# Nanobody mutations at the surface of a phage tail assembly protein

The nanobody covered a surface of helices, strands and loops on a phage tail assembly protein from Burkholderiaceae, where several lysines lay among hydrophobic and small polar residues. Computed predictions, rather than measurements, supplied every structure and outcome described here.

Target sequence: MNQPDEKTIPLRKPVKLGSGESEVVYDKLPLREPTAGELDKATSTGGSNIGIGITLIHLVSGLPKSAVEKLSQRDFAEANEYLAGFTDDGPTASAT

Starting nanobody: EVQLVESGGGLVQAGGSLRLSCVASGITFPLESMAWYRQPPGNERDWVATILDDVTNYADSVKGRFTVSRDNAKNTLYLQMNSLEPEDTATYYCWDDDNEIWGQGTLVTVSS

Here is the predicted structure of the unmutated complex.
Amino acid sequence: MNQPDEKTIPLRKPVKLGSGESEVVYDKLPLREPTAGELDKATSTGGSNIGIGITLIHLVSGLPKSAVEKLSQRDFAEANEYLAGFTDDGPTASAT
Amino acid sequence: EVQLVESGGGLVQAGGSLRLSCVASGITFPLESMAWYRQPPGNERDWVATILDDVTNYADSVKGRFTVSRDNAKNTLYLQMNSLEPEDTATYYCWDDDNEIWGQGTLVTVSS
């Protein structure tokens, strides 16, 4: 099995949302295989390919959309690489 | 300054219903993206529902039981919670993705 059903990515740069005593820190990104309905909702919202990816990660992780927008480029790329693995019959996303 | 104030929490019997409100001030409605989260005692803050440009999305655990909506004229986000179970016990928080601010939370306790 080259593609796990779930993957929790530890964030290289944790995301902090809110301020003071209300601050919430996200230091990991729990991902799973999206449903067809989640893919449909993410693509139907429109926007750029990056924006579609942000919405999909929000739906499958539960992190706030604004937290996903603050992911480092490396963490965002790792998340998208994992999610891309569900549309590939062969080895991991690096084989595409 | 932007503020979000939740209300409508309380003690309810399993199978009951509650409607939460989140009133926004210091901003011009509509907002692009708002959400409800909940934090059960001793646990992480979990996603419940999001309204993004009037498109609603729900966590699997609440789908079919909870409905998020908003009234732009009143600057208010709502969460209608039906068929409540003890596992729904948590502090419920309103989140504004556009201004990146949490509300102070409203406690919901569901007794068996």

Residues are numbered sequentially along each chain, without an antibody numbering scheme. At the start, the binder's framework lay across target residues including Val24, His58, Leu59 and Pro64. Its CDR2 loop reached the target's Lys41 and Thr45, and its CDR3 loop met Lys65, Ser66 and Lys70.

## 1. L52P

The L52P mutant was predicted to bind far less tightly than the starting design. In CDR2, Leu52 had rested against target Thr45 and Lys65, whereas proline found no lasting partner. Binder Trp47 and Thr50 also lost their hold on target His58, suggesting that proline's constrained backbone disturbed neighbouring contacts.

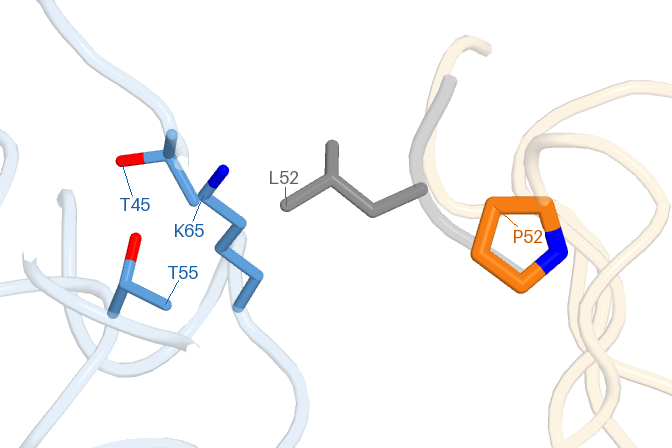
L52P is shown beside target Thr45, Thr55 and Lys65, with the old side chain gray, the new one orange and target residues blue. These views use one predicted model apiece and draw its polar contacts as dashes; some don't hold up in repeat predictions, and the text doesn't count them.

## 2. E100K

With E100K, predicted affinity fell sharply. Glu100 in CDR3 had touched target Ser66 and formed a salt bridge with Lys70, but the mutant could not be placed reliably. Reversing the charge probably turned that attraction into repulsion.

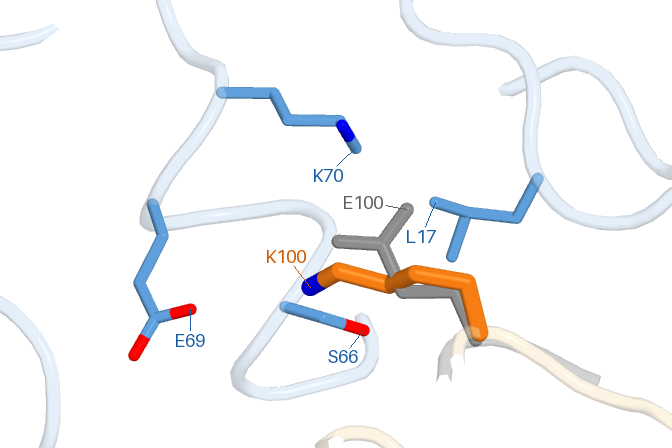
E100K is overlaid on the earlier pose, with target Leu17, Ser66, Glu69 and Lys70.

## 3. L52Y/D97E

Grafting L52Y/D97E onto the starting design greatly loosened its modelled grip. Asp97 in CDR3 had hydrogen-bonded to the backbone of target Lys65 and Ser66, and to the serine's side chain. The mutations lengthened this acid and replaced binder Leu52 with a bulky aromatic residue. No dependable pose emerged, and this mutant alone could not separate the two effects.

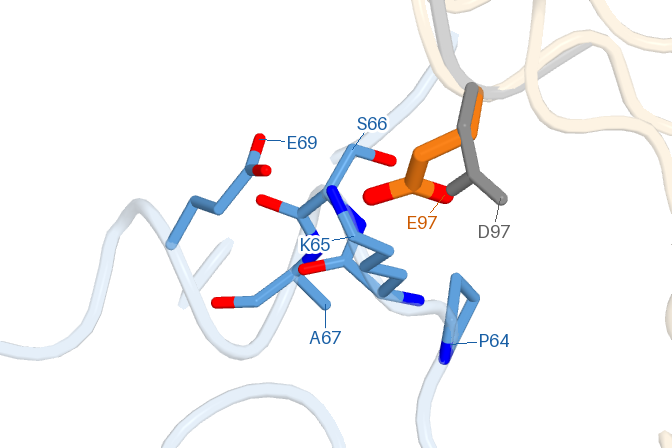
D97E is overlaid on the earlier pose, near target Pro64, Lys65 and Ser66.

## 4. T56I/D97I

The T56I/D97I mutant was expected to bind much more weakly than the starting design. The backbone of Thr56 in CDR2 had hydrogen-bonded to target Lys41, but the mutant's contacts were uncertain. Isoleucine could not reproduce the side-chain hydrogen bonds of binder Asp97, a plausible cause that was not isolated.

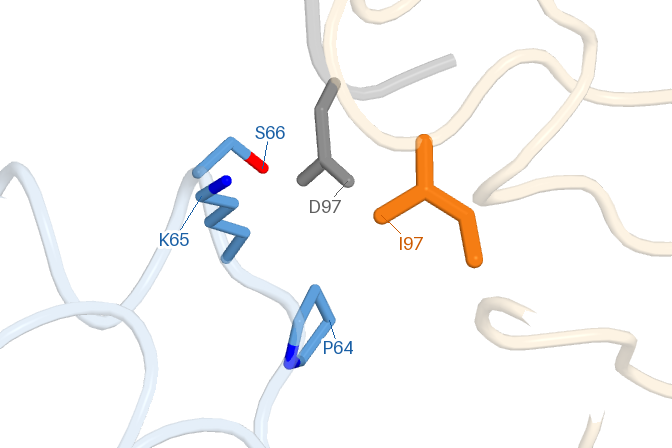
D97I is shown with target Pro64, Lys65 and Ser66.

## 5. D97E

With D97E alone, computed affinity dropped steeply, and the binding arrangement was again unresolved. Glutamate kept the charge while adding one methylene group. The hydrogen bonds to target Lys65 and Ser66 therefore seemed to depend on aspartate's shorter reach.

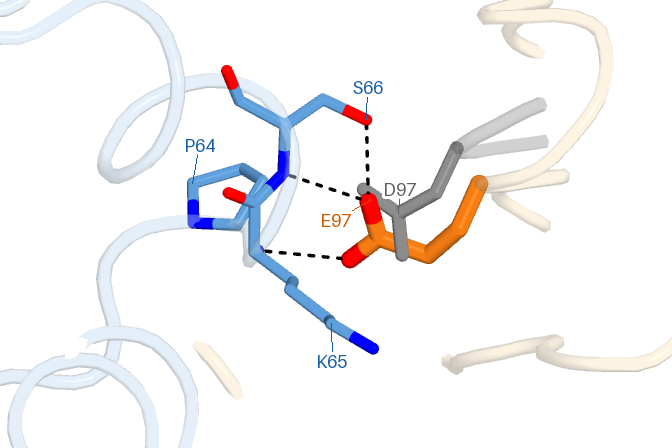
D97E appears beside target Pro64, Lys65 and Ser66.

## 6. V55D

Introducing V55D improved the nanobody's predicted grip. Val55 in CDR2 had made no persistent contact, whereas aspartate formed a salt bridge with target Lys41. A polar residue probably suited this charged neighbourhood better than a hydrophobic one. The mutant became the best design so far.

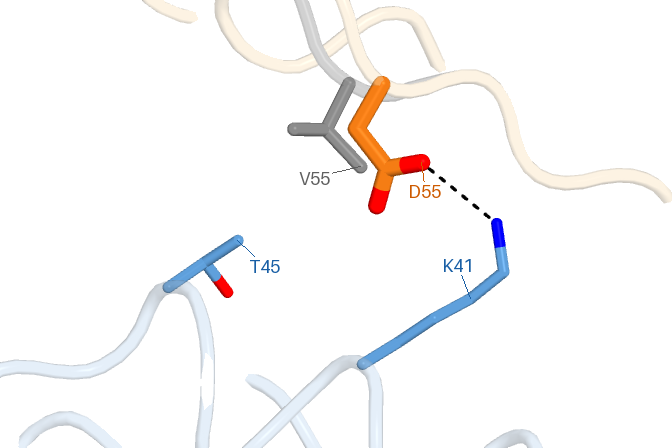
V55D is shown with target Lys41 and Thr45.

## 7. D97G

The D97G mutant was predicted to bind far less tightly than the best design so far. Glycine removed the side chain that had bonded to target Lys65 and Ser66, and no convincing pose remained. Added flexibility in CDR3 may have compounded the loss.

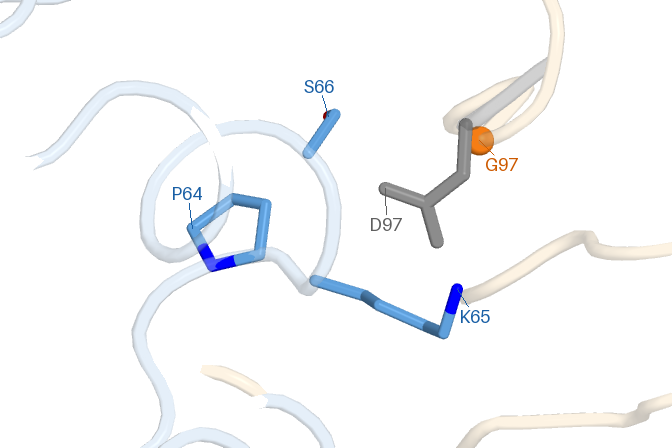
D97G is superimposed on the earlier pose, with target Pro64, Lys65 and Ser66.

## 8. L52I/D97I

With L52I/D97I, expected affinity decreased greatly. Binder Leu52 had lain against target Thr45, and Asp97 against target Lys65 and Ser66, but neither isoleucine could be located with confidence. Loss of the aspartate may have sufficed, leaving the effect of L52I unknown.

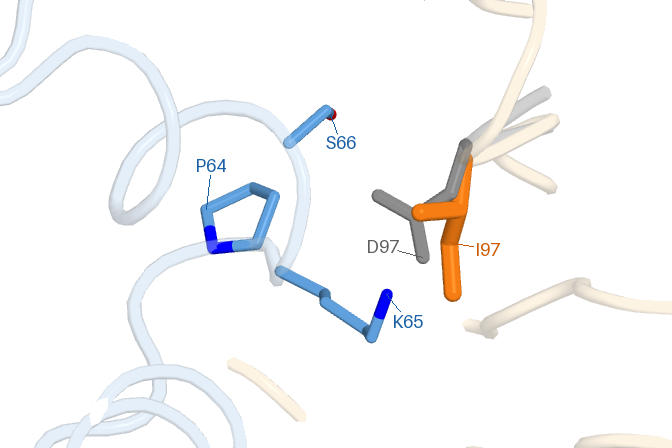
D97I is superimposed on the earlier pose, beside target Pro64, Lys65 and Ser66.

## 9. S33G

Grafting S33G onto the best design so far left its modelled grip about the same. Ser33 in CDR1 had only grazed target Lys65, and glycine made no lasting contact. Binder Leu52 left target Thr45, while binder Trp95 and Asp97 each lost a hydrogen bond, without evident cost. The mutation was not retained.

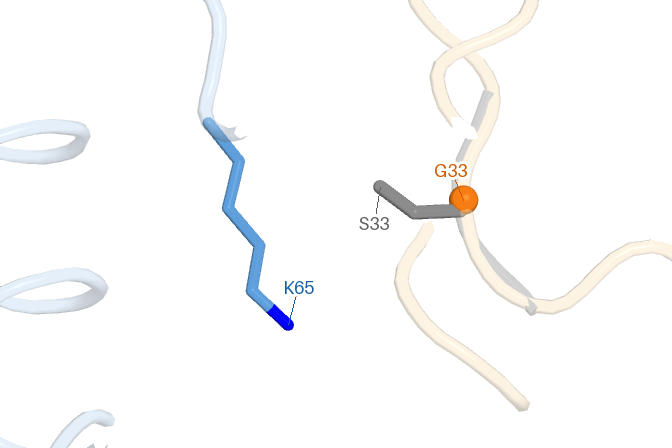
S33G is shown with target Lys65.

## 10. T56I/W95L

The T56I/W95L mutant was expected to bind more tightly than the best design so far. Binder residue 56 lost its backbone hydrogen bond to target Lys41. In CDR3, Leu95 kept tryptophan's contact with target Pro64 but gave up those with Leu17 and Ser66, and binder Asp97 lost its bond to the target's Lys65 backbone.

In exchange, binder Glu100 settled against target Leu17 and formed a backbone-to-backbone hydrogen bond with Gly18. The smaller leucine may have let CDR3 shift, although neither mutation was tested alone. Both were carried forward.

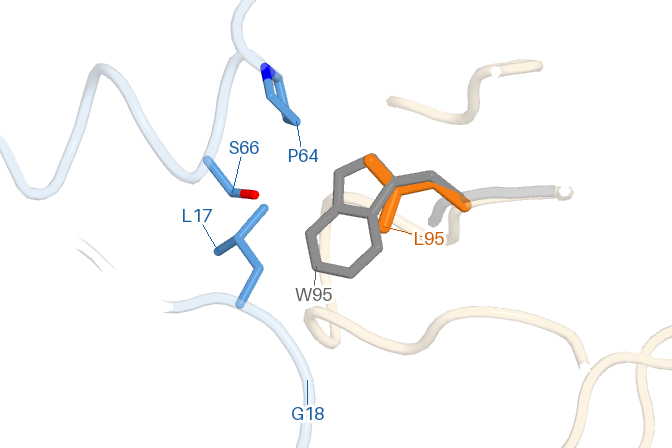
W95L is shown with target Leu17, Gly18, Pro64 and Ser66.

## 11. S33I/E100L

With S33I/E100L, predicted affinity fell heavily, and the complex had no reliable arrangement. Leucine could not maintain the salt bridge from binder Glu100 to target Lys70. That loss was a likely contributor, though added bulk at binder position 33, near target Lys65, could also have mattered.

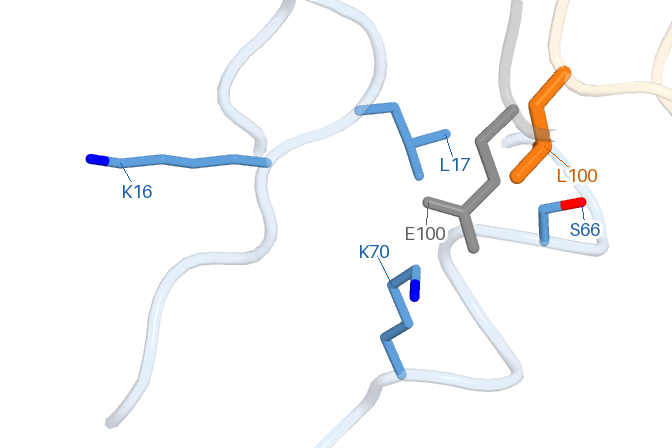
E100L appears with target Lys16, Leu17, Ser66 and Lys70.

## 12. L52M

Adding L52M to the best design so far strengthened its computed grip. Methionine preserved leucine's contact with target Lys65 and also reached Thr55. Binder Thr50 gained packing against target His58, although binder Asn57 lost its hydrogen bond to target Lys41. The longer, unbranched side chain apparently fitted this surface better, and it was kept.

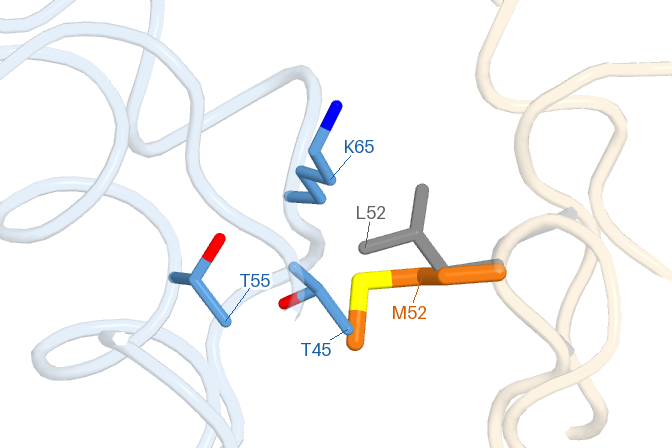
L52M is shown with target Thr45, Thr55 and Lys65.

## 13. D55E

The D55E mutant was predicted to bind about as well as the best design so far. Binder Asp55 had contacted target Thr45 and paired with Lys41, whereas glutamate merely brushed target Ser44. Binder Asn57 regained its hydrogen bond to that lysine, possibly offsetting the lost salt bridge. Aspartate stayed.

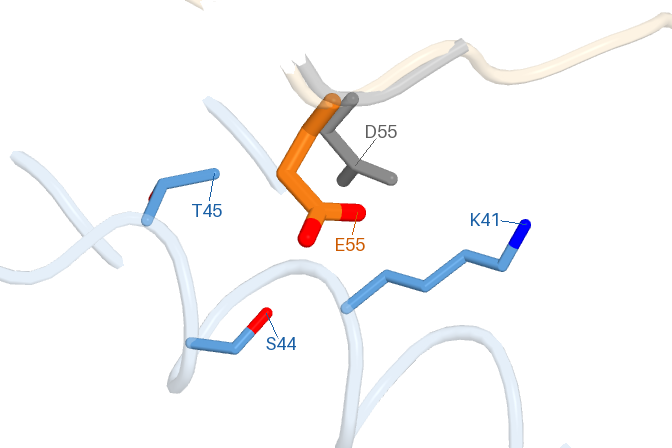
D55E appears beside target Lys41, Ser44 and Thr45.

## 14. N57D

With N57D, expected affinity decreased. This CDR2 residue still lay against target Lys41 and Leu59, and now formed a salt bridge with the lysine. Despite further gains elsewhere, packing was lost between binder Thr50 and target His58, and between binder Met52 and target Thr55. Those losses may have outweighed the new charge pair.

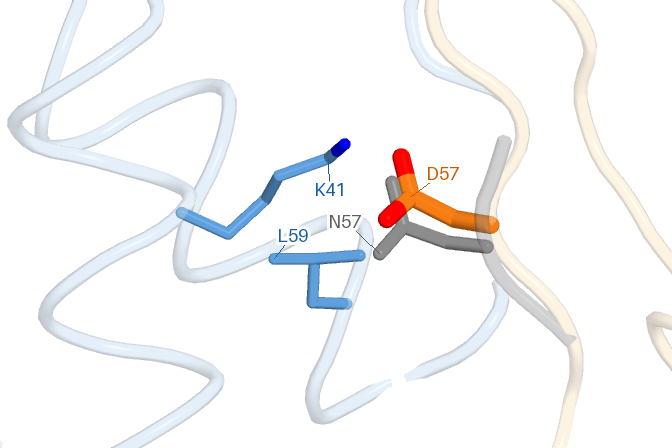
N57D is shown with target Lys41 and Leu59.

## 15. S33R

Grafting S33R onto the best design so far greatly weakened its predicted grip. Where serine had scarcely reached the target, arginine formed a salt bridge with target Glu69 but also approached the positive Lys65. Repulsion, together with binder Met52 losing target Thr55, probably overrode the gain.

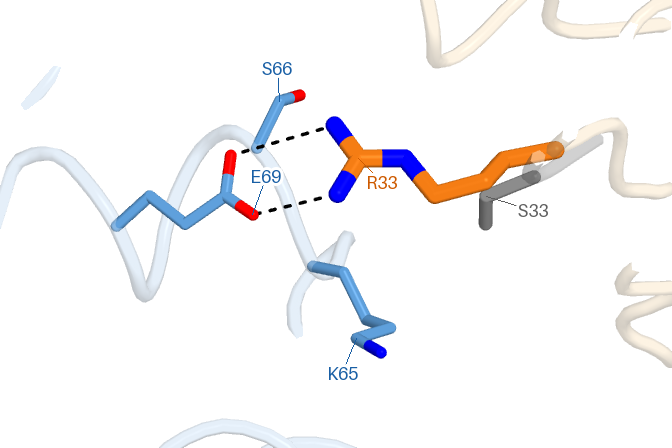
S33R appears with target Lys65, Ser66 and Glu69.

## 16. D55T

The D55T mutant was expected to bind roughly as well as the best design so far, and was not adopted. Threonine only skimmed target Lys41, so the salt bridge appeared dispensable in this background. Since glutamate was also tolerated, the earlier gain over valine may have reflected polarity more than charge.

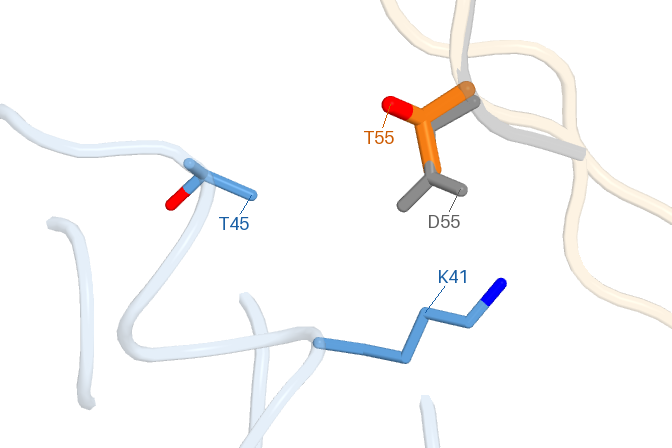
D55T is shown with target Lys41 and Thr45.

## 17. M52Y

With M52Y, modelled affinity declined sharply. Tyrosine lost methionine's contact with target Thr55 and hardly met Lys65, while binder Thr50 no longer nestled against target His58. The rigid ring presumably could not follow the surface as methionine had.

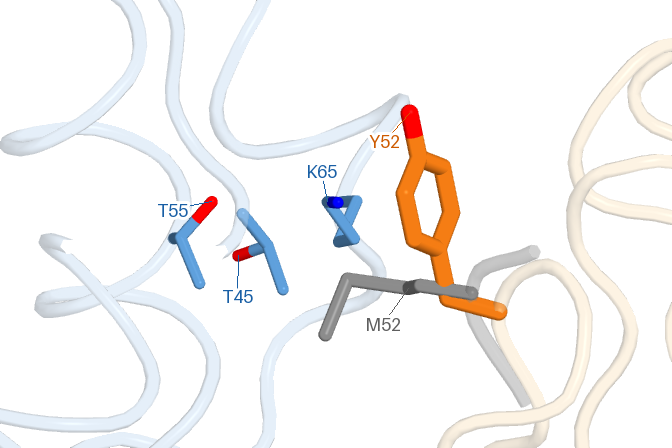
M52Y appears beside target Thr45, Thr55 and Lys65.

## 18. T50F

Introducing T50F greatly loosened the predicted grip of the best design so far. In CDR2, phenylalanine lay against target His58, Leu59 and Gly62 but lacked threonine's hydrogen bond to the histidine. Binder Trp47 and Met52 lost contact with target His58 and Lys65, respectively, suggesting that the ring crowded its neighbours.

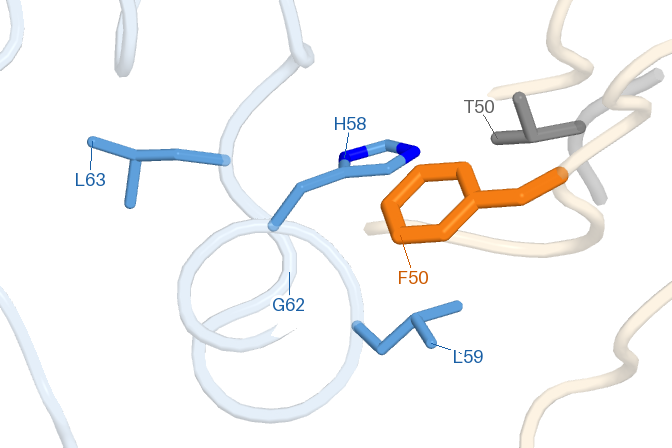
T50F is shown with target His58, Leu59, Gly62 and Leu63.

## The final design and the target's preferences

The best design overall carried L52M/V55D/T56I/W95L. It was predicted to bind far more tightly than the starting nanobody, with a confidently modelled interface.

Final sequence: EVQLVESGGGLVQAGGSLRLSCVASGITFPLESMAWYRQPPGNERDWVATIMDDDINYADSVKGRFTVSRDNAKNTLYLQMNSLEPEDTATYYCLDDDNEIWGQGTLVTVSS

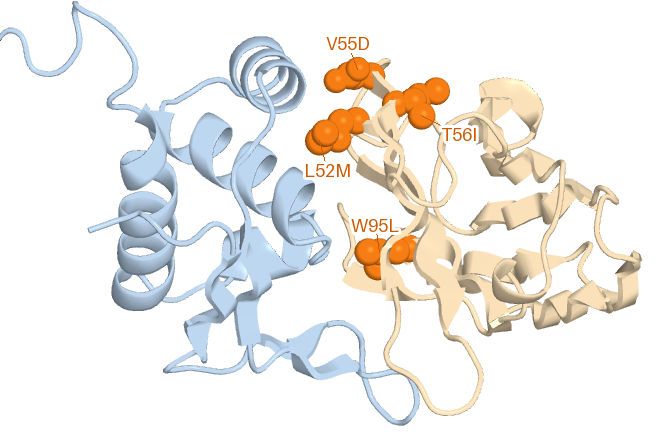
The final complex is shown with the target pale blue, the binder pale orange and the mutated side chains as orange spheres.

The predictions favored two acidic anchors in CDR3: Asp97 against target Lys65 and Ser66, and Glu100 paired with target Lys70. In CDR2, they favored a small hydrogen-bonding Thr50 at target His58, a flexible Met52 spanning target Thr55 and Lys65, and a polar residue 55 and neutral Asn57 near target Lys41. Binder Ile56 and Leu95 were supported only as a pair.

The framework contacts were never varied. Aromatic Tyr37, Trp47 and Trp102 covered the target around Leu17, Leu59 and Pro64, while binder Glu44 paired with target Lys28.

On the binder, the predictions argued against replacing Asp97, even with glutamate, and against positive charge at 33 or 100, proline or tyrosine at 52, phenylalanine at 50 and aspartate at 57. Even on this lysine-rich surface, they did not favor new salt bridges that came at the expense of existing packing.